Biochemist: Which surface does this nanobody cover on its target, a nonstructural protein from unclassified Microviridae?

Target sequence: MTQRAVLAVFDSAVQAYGQPIFVAHVGAGVRSFQDEVQRPAQDNSLHMHSEDYHLSHIADYDEETGAFTVPREGVRVLIRGKDVPKKEHQA

Starting nanobody: QVKLQESGGGLVQPGGSLRLSCASSVPFFDLIYRGWYRQAPGKQRELVAGITILKRINYADSVKGRFTISRDDAKNTVFLQMNSLTTEDTAVYYCNARSISDDVYYDYWGQGTQVTVSS

Modelled complex:
């Protein structure tokens, strides 16, 4: 695979994206984001303030050329924290 | 398919430190999660620390402030720095990695490394 998706989490409380992350597939990032939103912990801001966050696909990176490209329709929201199903408290 | 190789376990006195290493046969971006778990005799396996592909870190409450997970992307290696060890930390420590394909999670485990805290 010569192309990597570049994702970032947007924090609306500060109106900025965090560090860009390379993933092999956008689905891996989406699942990791969902799992973290659903993990109850006092120091987990994605869980405690899920309504402030969304995960976006911000670019693609071509490993053969070194080129970054922006998706044709621009930066795309993959999933919002508020739209992740809530889980019951786990034992 | 994914091979994990642990090192760094051993015998240490209370108050001491150890650093565990776990090398992976694949790069970090091929895995959604890397973690450390432990199991003491007669106890269930429990999470110690984990780091996700989005660089989110989680620690068990019992190790917060004493243990630090970190990674070296060039070596595809995750570390667990364990400080201020007590006898309650005695266990087999397992490296874990998780991938996802077609909405199915796949977990990979190392063989385990014994950590013994004893005077």

Structural biologist: It covers the target's strand around I21 and V23, the helix running through A28, R31 and E36, and nearby R39 and L46. All the structures and binding outcomes we discuss are model predictions, not measurements. Residues are numbered sequentially along each chain, not by an antibody scheme, and every mutation is in the binder.

Biochemist: Taking the starting nanobody as our template, is binding diminished in the F29V+Y105F candidate?

Structural biologist: Yes, predicted binding is diminished. In the template, F29 in CDR1 rests against target R4 and V23 and makes a backbone hydrogen bond with A24. Y105 in CDR3 lies against target R31 and hydrogen-bonds to D35. The candidate cannot be placed reliably, so blaming the smaller valine or the missing hydroxyl would be conjecture.

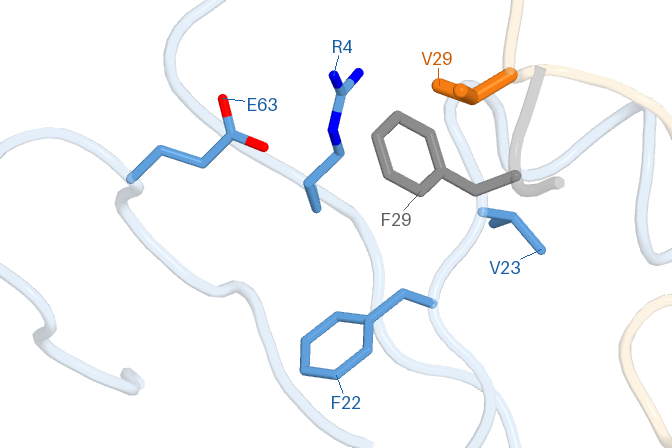
F29V overlaid on the template's pose near target R4, F22, V23 and E63, with the old side chain gray, the new orange and target residues blue. Only one of the repeated predictions is pictured each time, with dashes for its possible hydrogen bonds; some don't hold up in repeat predictions, and the text doesn't count them.

Biochemist: Does D30E+R56F favour or disfavour binding?

Structural biologist: It strongly favours predicted binding and becomes the template. In CDR2, R56 contacts target E36 and L46 and hydrogen-bonds to S45. Phenylalanine gives up that bond but keeps both contacts and adds target V9, suggesting that this partly hydrophobic patch suits a nonpolar ring. Binder position 30 in CDR1 only grazes target A24 either way. Nearby, binder F28 and F29 gain contacts with target F22 and A24, while binder I53 leaves target V23, so either mutation may contribute.

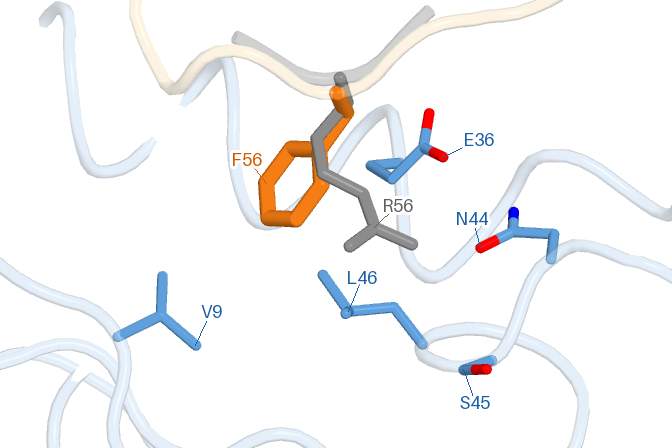
R56F beside target V9, E36, N44, S45 and L46.

Biochemist: If the binder carried Y33S+T52S, would binding get stronger?

Structural biologist: Yes, it is predicted to strengthen, and both mutations carry forward. T52 in CDR2 hardly reaches target S32, whereas serine hydrogen-bonds to it. Binder position 33 has no lasting target contact before or after, but its neighbour I32 gains target R31 and S32, and binder I53 regains target V23. Smaller side chains may let the loops settle closer, although binder F28 loses target F22.

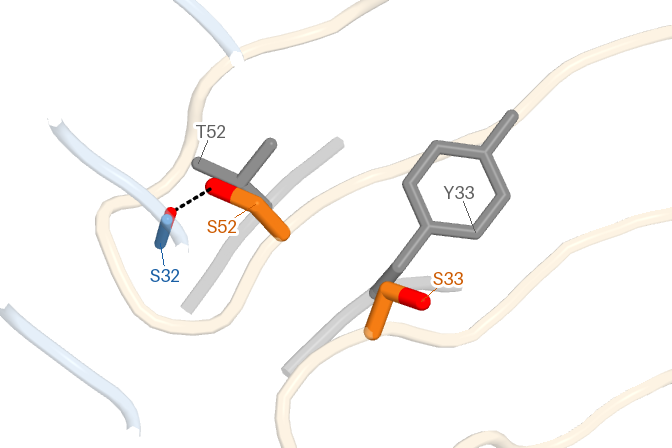
Y33S+T52S with target S32.

Biochemist: I only have budget for improvements. Does N58D+I100L qualify?

Structural biologist: It qualifies; modelled binding goes up, making this the template. Binder position 58 in CDR2 trades a hydrogen bond with target R39 for a salt bridge, a plausible benefit of adding negative charge. In CDR3, leucine keeps isoleucine's contact with target R31 but not with A28. Their separate contributions are unresolved.

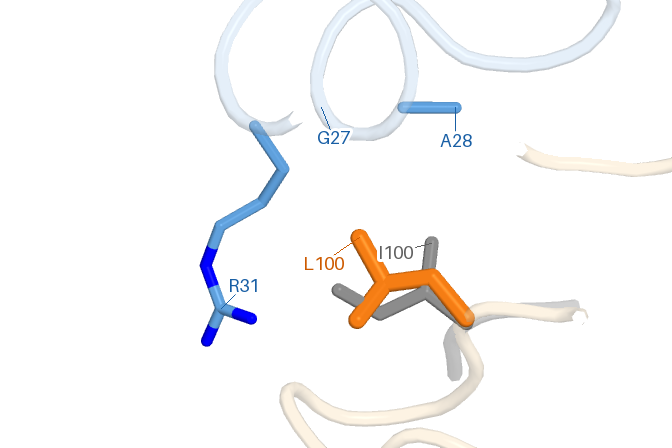
I100L beside target G27, A28 and R31.

Biochemist: Would you classify binding with I53V+D103G as increased, decreased or unchanged?

Structural biologist: Essentially unchanged in the prediction, so the template stays. Binder position 53 shifts from target I21 to V23, and glycine in CDR3 removes D103's salt bridge with target R31. Binder L100 moves from target R31 to G27, binder Y105 loses its bond to target D35, and binder R98 approaches the similarly charged target R31. Gains and losses may offset each other.

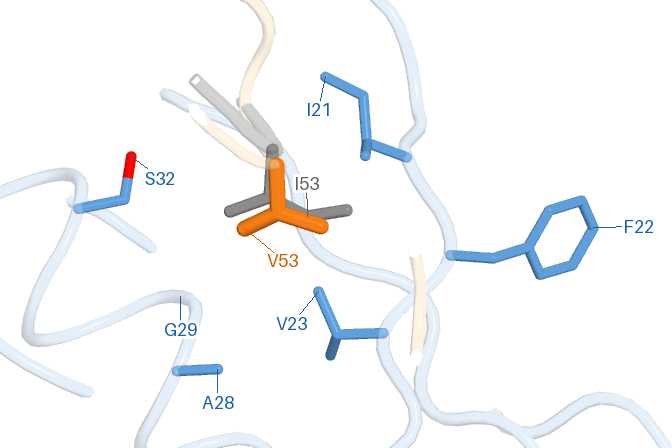
I53V among target I21, F22, V23, A28, G29 and S32.

Biochemist: Is L31Y+F56Y worse at binding than the template?

Structural biologist: Yes, it is predicted to be worse. L31 in CDR1 only brushes target A28, and tyrosine there makes no consistent contact. Binder Y56 meets target E36 and L46 just as phenylalanine does. Its hydroxyl might be costly to bury, but the contacts do not explain the decline.

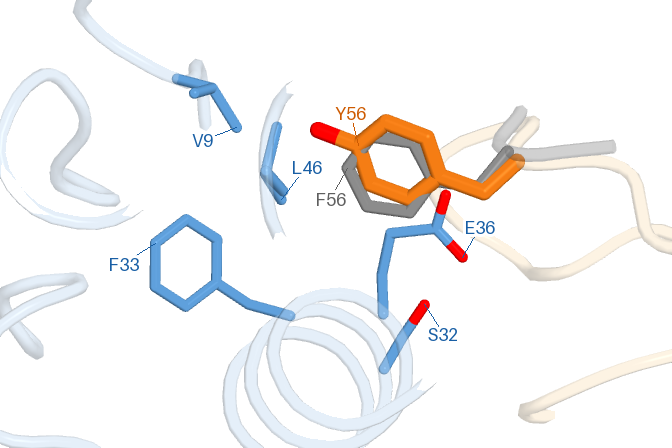
F56Y among target V9, S32, F33, E36 and L46.

Biochemist: Does K55W+I57Q diminish binding?

Structural biologist: Yes, computed binding falls, and we keep the template. Both sites are in CDR2. Tryptophan lies against target I21 as lysine does, while glutamine turns a glancing contact with target R39 into a hydrogen bond involving the backbone. Nothing in those contacts accounts for the loss.

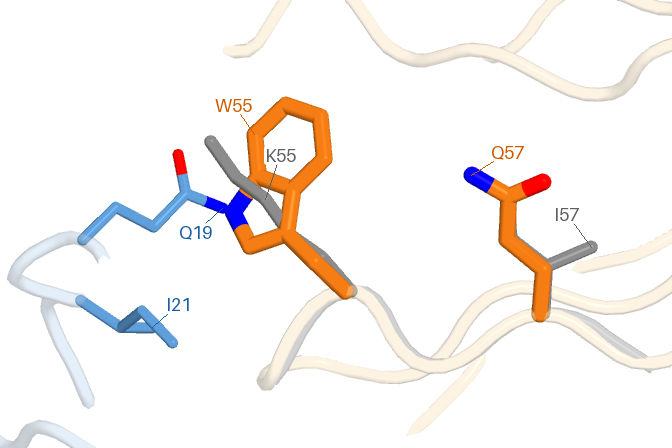
K55W+I57Q with target Q19 and I21.

Biochemist: Tell me whether F29V+F56S favours or disfavours binding.

Structural biologist: It heavily disfavours predicted binding and is dropped. The binder loses two rings, one against target R4, V23 and A24, the other against target E36 and L46. Smaller replacements probably cover too little surface, but there is no trustworthy pose to show which loss matters more.

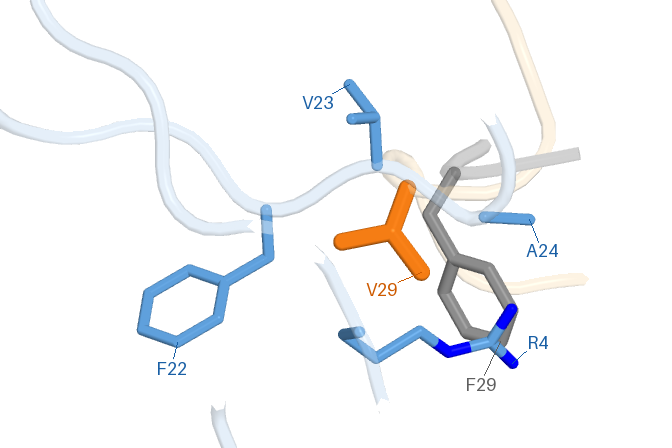
F29V near target R4, F22, V23 and A24.

Biochemist: Would binding get stronger with F29V+Y105W?

Structural biologist: No, it is expected to stay about the same, so the template holds. Binder V29 keeps phenylalanine's contacts and backbone bond and adds target F22, so valine can be accommodated here. Binder W105 still leans on target R31 but lacks tyrosine's hydrogen bonds to R31 and D35. Binder D103 also loses its salt bridge, with little apparent net cost.

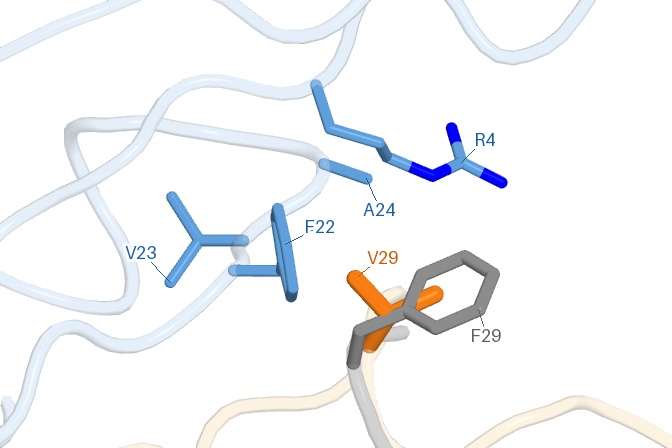
F29V beside target R4, F22, V23 and A24.

Biochemist: Does F29I+I57L earn a place in my budget?

Structural biologist: It doesn't; predicted binding is flat. Binder I29 adds target F22 but loses the backbone bond with A24. Binder L57 gains a backbone hydrogen bond with target R39, and binder F56 reaches target S32. These hydrophobic swaps seem tolerated without being useful.

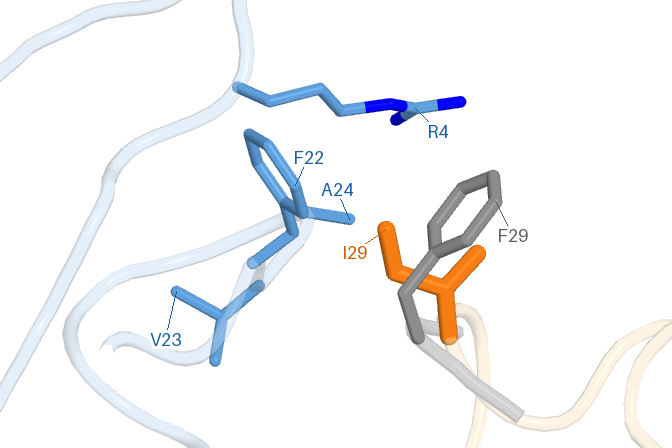
F29I beside target R4, F22, V23 and A24.

Biochemist: How would you classify the effect of I53V+Y105D on binding?

Structural biologist: Increased, by prediction, and this becomes the template. Binder position 53 again moves from target I21 to V23. Binder D105 replaces tyrosine's packing and hydrogen bonds with a salt bridge to target R31, while binder D103 loses its own. Binder R98 now pairs with target D35, and binder L100 adds target G27. Since I53V brings no gain alongside D103G, better charge pairing is the likelier explanation, though unproven.

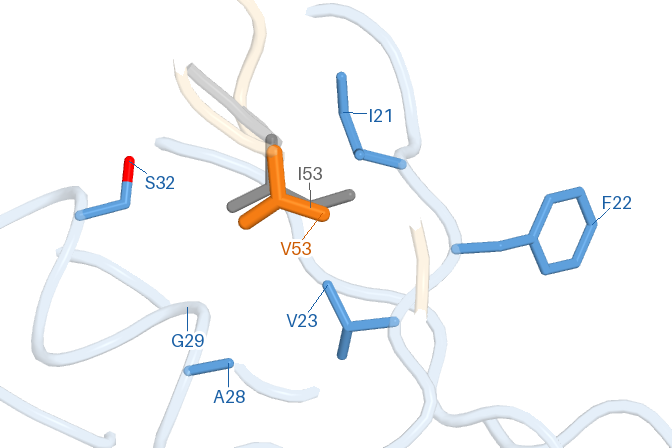
I53V near target I21, F22, V23, A28, G29 and S32.

Biochemist: Does F56L+R98Q bind worse than that template?

Structural biologist: Yes, far worse in the model. Binder L56 still touches target E36 but no longer reaches L46, and neutral Q98 in CDR3 cannot keep the salt bridge with target D35. Both losses could matter.

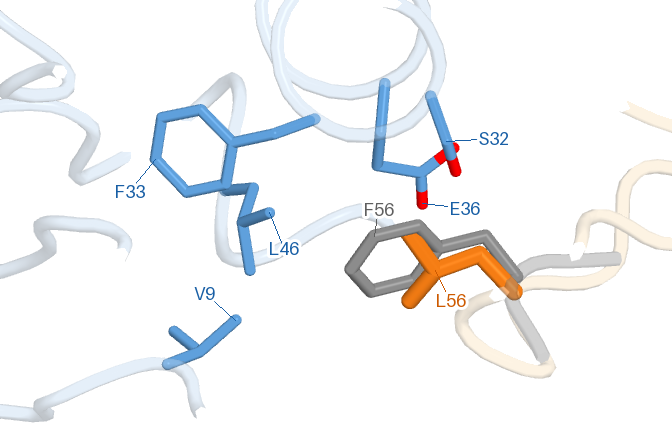
F56L among target V9, S32, F33, E36 and L46.

Biochemist: Is binding diminished with F56R+L100I?

Structural biologist: Yes, predicted binding drops sharply, so neither reversion is kept. Binder R56 retains target E36 and L46 and even forms a salt bridge with E36, while binder I100 adds target A28. Binder L54 does lose target G29, but the contacts explain little. Perhaps partly burying arginine's charge costs more than the bridge repays.

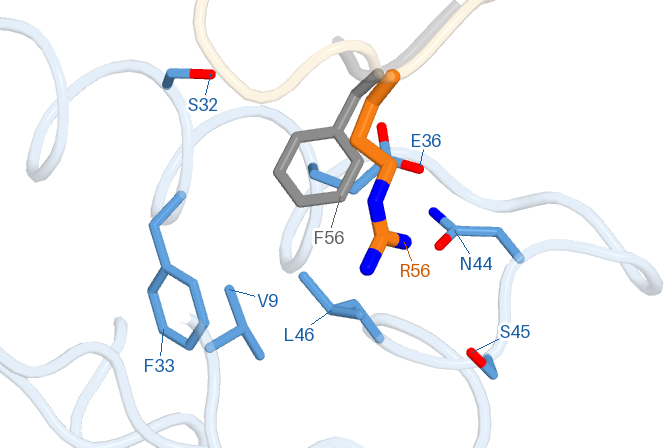
F56R among target V9, S32, F33, E36, N44, S45 and L46.

Biochemist: Is S52R+L54S favourable or unfavourable for binding?

Structural biologist: Very unfavourable, as modelled, so the template stands. L54 in CDR2 normally nestles among target I21, G29, S32, F33 and L55, while binder S52 hydrogen-bonds to target S32. Serine would probably underfill leucine's largely hydrophobic pocket, and arginine may crowd the helix. With no dependable pose for this candidate, both are inferences.

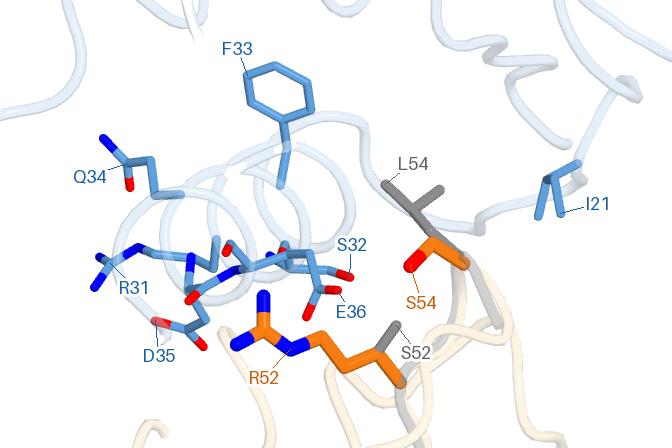
S52R+L54S overlaid on the template's pose near target I21 and R31 through E36.

Biochemist: If the binder had F29H+F56L, would it hold more tightly?

Structural biologist: No, predicted binding would weaken greatly instead. Binder H29 preserves the contacts with target R4, V23 and A24, including the backbone bond, whereas binder L56 again misses target L46. Two poor candidates sharing F56L cast suspicion on leucine, although histidine's polarity could also hurt.

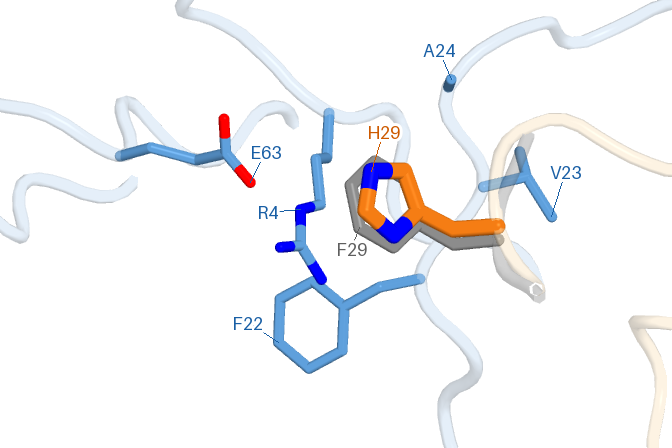
F29H near target R4, F22, V23, A24 and E63.

Biochemist: Does V53I+D102N qualify as an improvement worth paying for?

Structural biologist: It doesn't; computed binding is level. Binder I53 touches target I21 as well as V23, while binder F29 loses target V23. Position 102 in CDR3 has no stable target contact either way. This apparent indifference to valine or isoleucine supports Y105D as the source of the earlier gain.

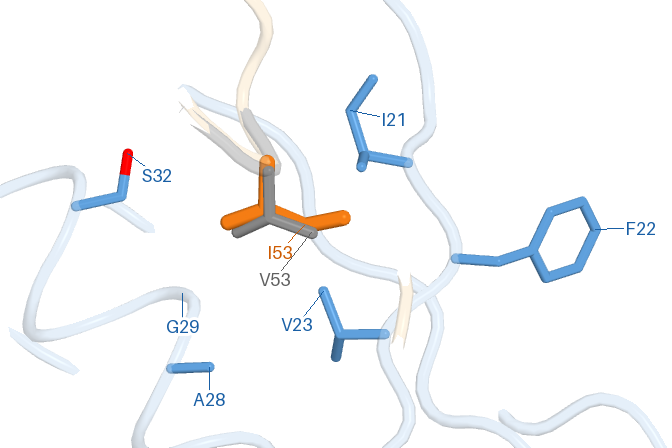
V53I among target I21, F22, V23, A28, G29 and S32.

Biochemist: Is binding increased, decreased or unchanged with V104Y+D105E?

Structural biologist: About unchanged in the prediction, and the template remains. Binder E105 keeps the salt bridge to target R31 and also lies against it, suggesting that charge matters more than length. Next door, binder V104 scarcely meets target R31, and tyrosine finds no regular partner on the target.

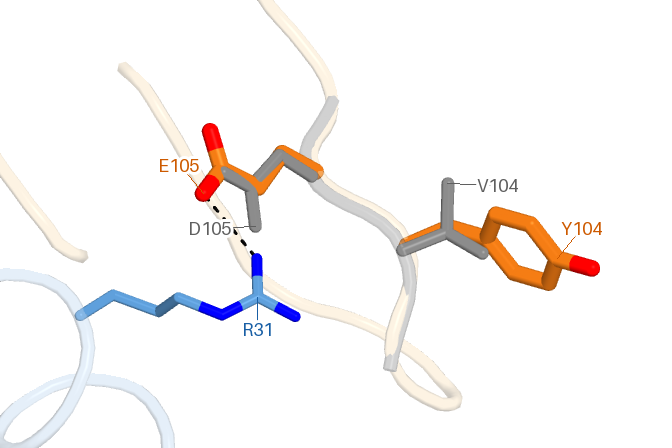
V104Y+D105E with target R31.

Biochemist: Which design comes out best overall?

Structural biologist: The one carrying D30E+Y33S+T52S+I53V+R56F+N58D+I100L+Y105D. It is predicted to bind far better than the starting nanobody, and its interface is modelled with confidence.

Final sequence: QVKLQESGGGLVQPGGSLRLSCASSVPFFELISRGWYRQAPGKQRELVAGISVLKFIDYADSVKGRFTISRDDAKNTVFLQMNSLTTEDTAVYYCNARSLSDDVDYDYWGQGTQVTVSS

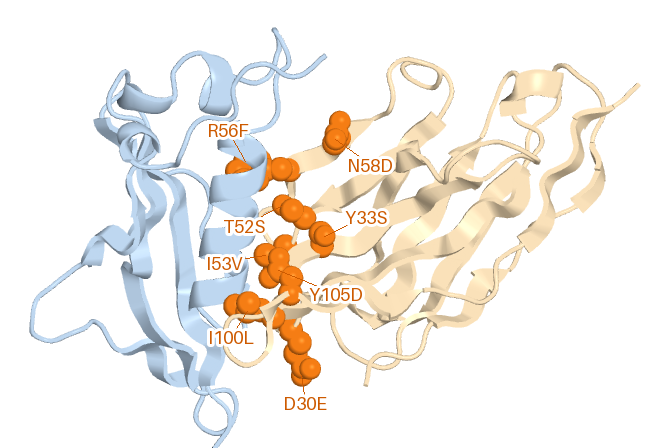
The whole final complex, with the target pale blue, the binder pale orange and side chains that differ from the start as orange spheres.

Biochemist: So what does this target want from a binder?

Structural biologist: The predictions favour a hydrophobic centre bordered by matched charges, though paired mutations leave individual contributions uncertain. In CDR2, that means L54 in the pocket around target I21, F33 and L55, and F56 against target E36 and L46, with a small, polar S52 bonding to target S32. In CDR1, I32 lies on the target helix, and position 29 covers target R4, V23 and A24, where phenylalanine serves and valine or isoleucine can be tolerated. Binder position 53 accepts either valine or isoleucine.

Around that centre, the favoured pairs are binder D58 with target R39, binder R98 with target D35, and an acidic residue at binder position 105 with target R31. The predictions argue against putting a bulky residue at binder position 52 while shrinking L54, and against the K55W+I57Q combination. Most consistently, they discourage replacing binder F56: every candidate that exchanges it, whether for tyrosine, serine, leucine or arginine, has weaker predicted binding.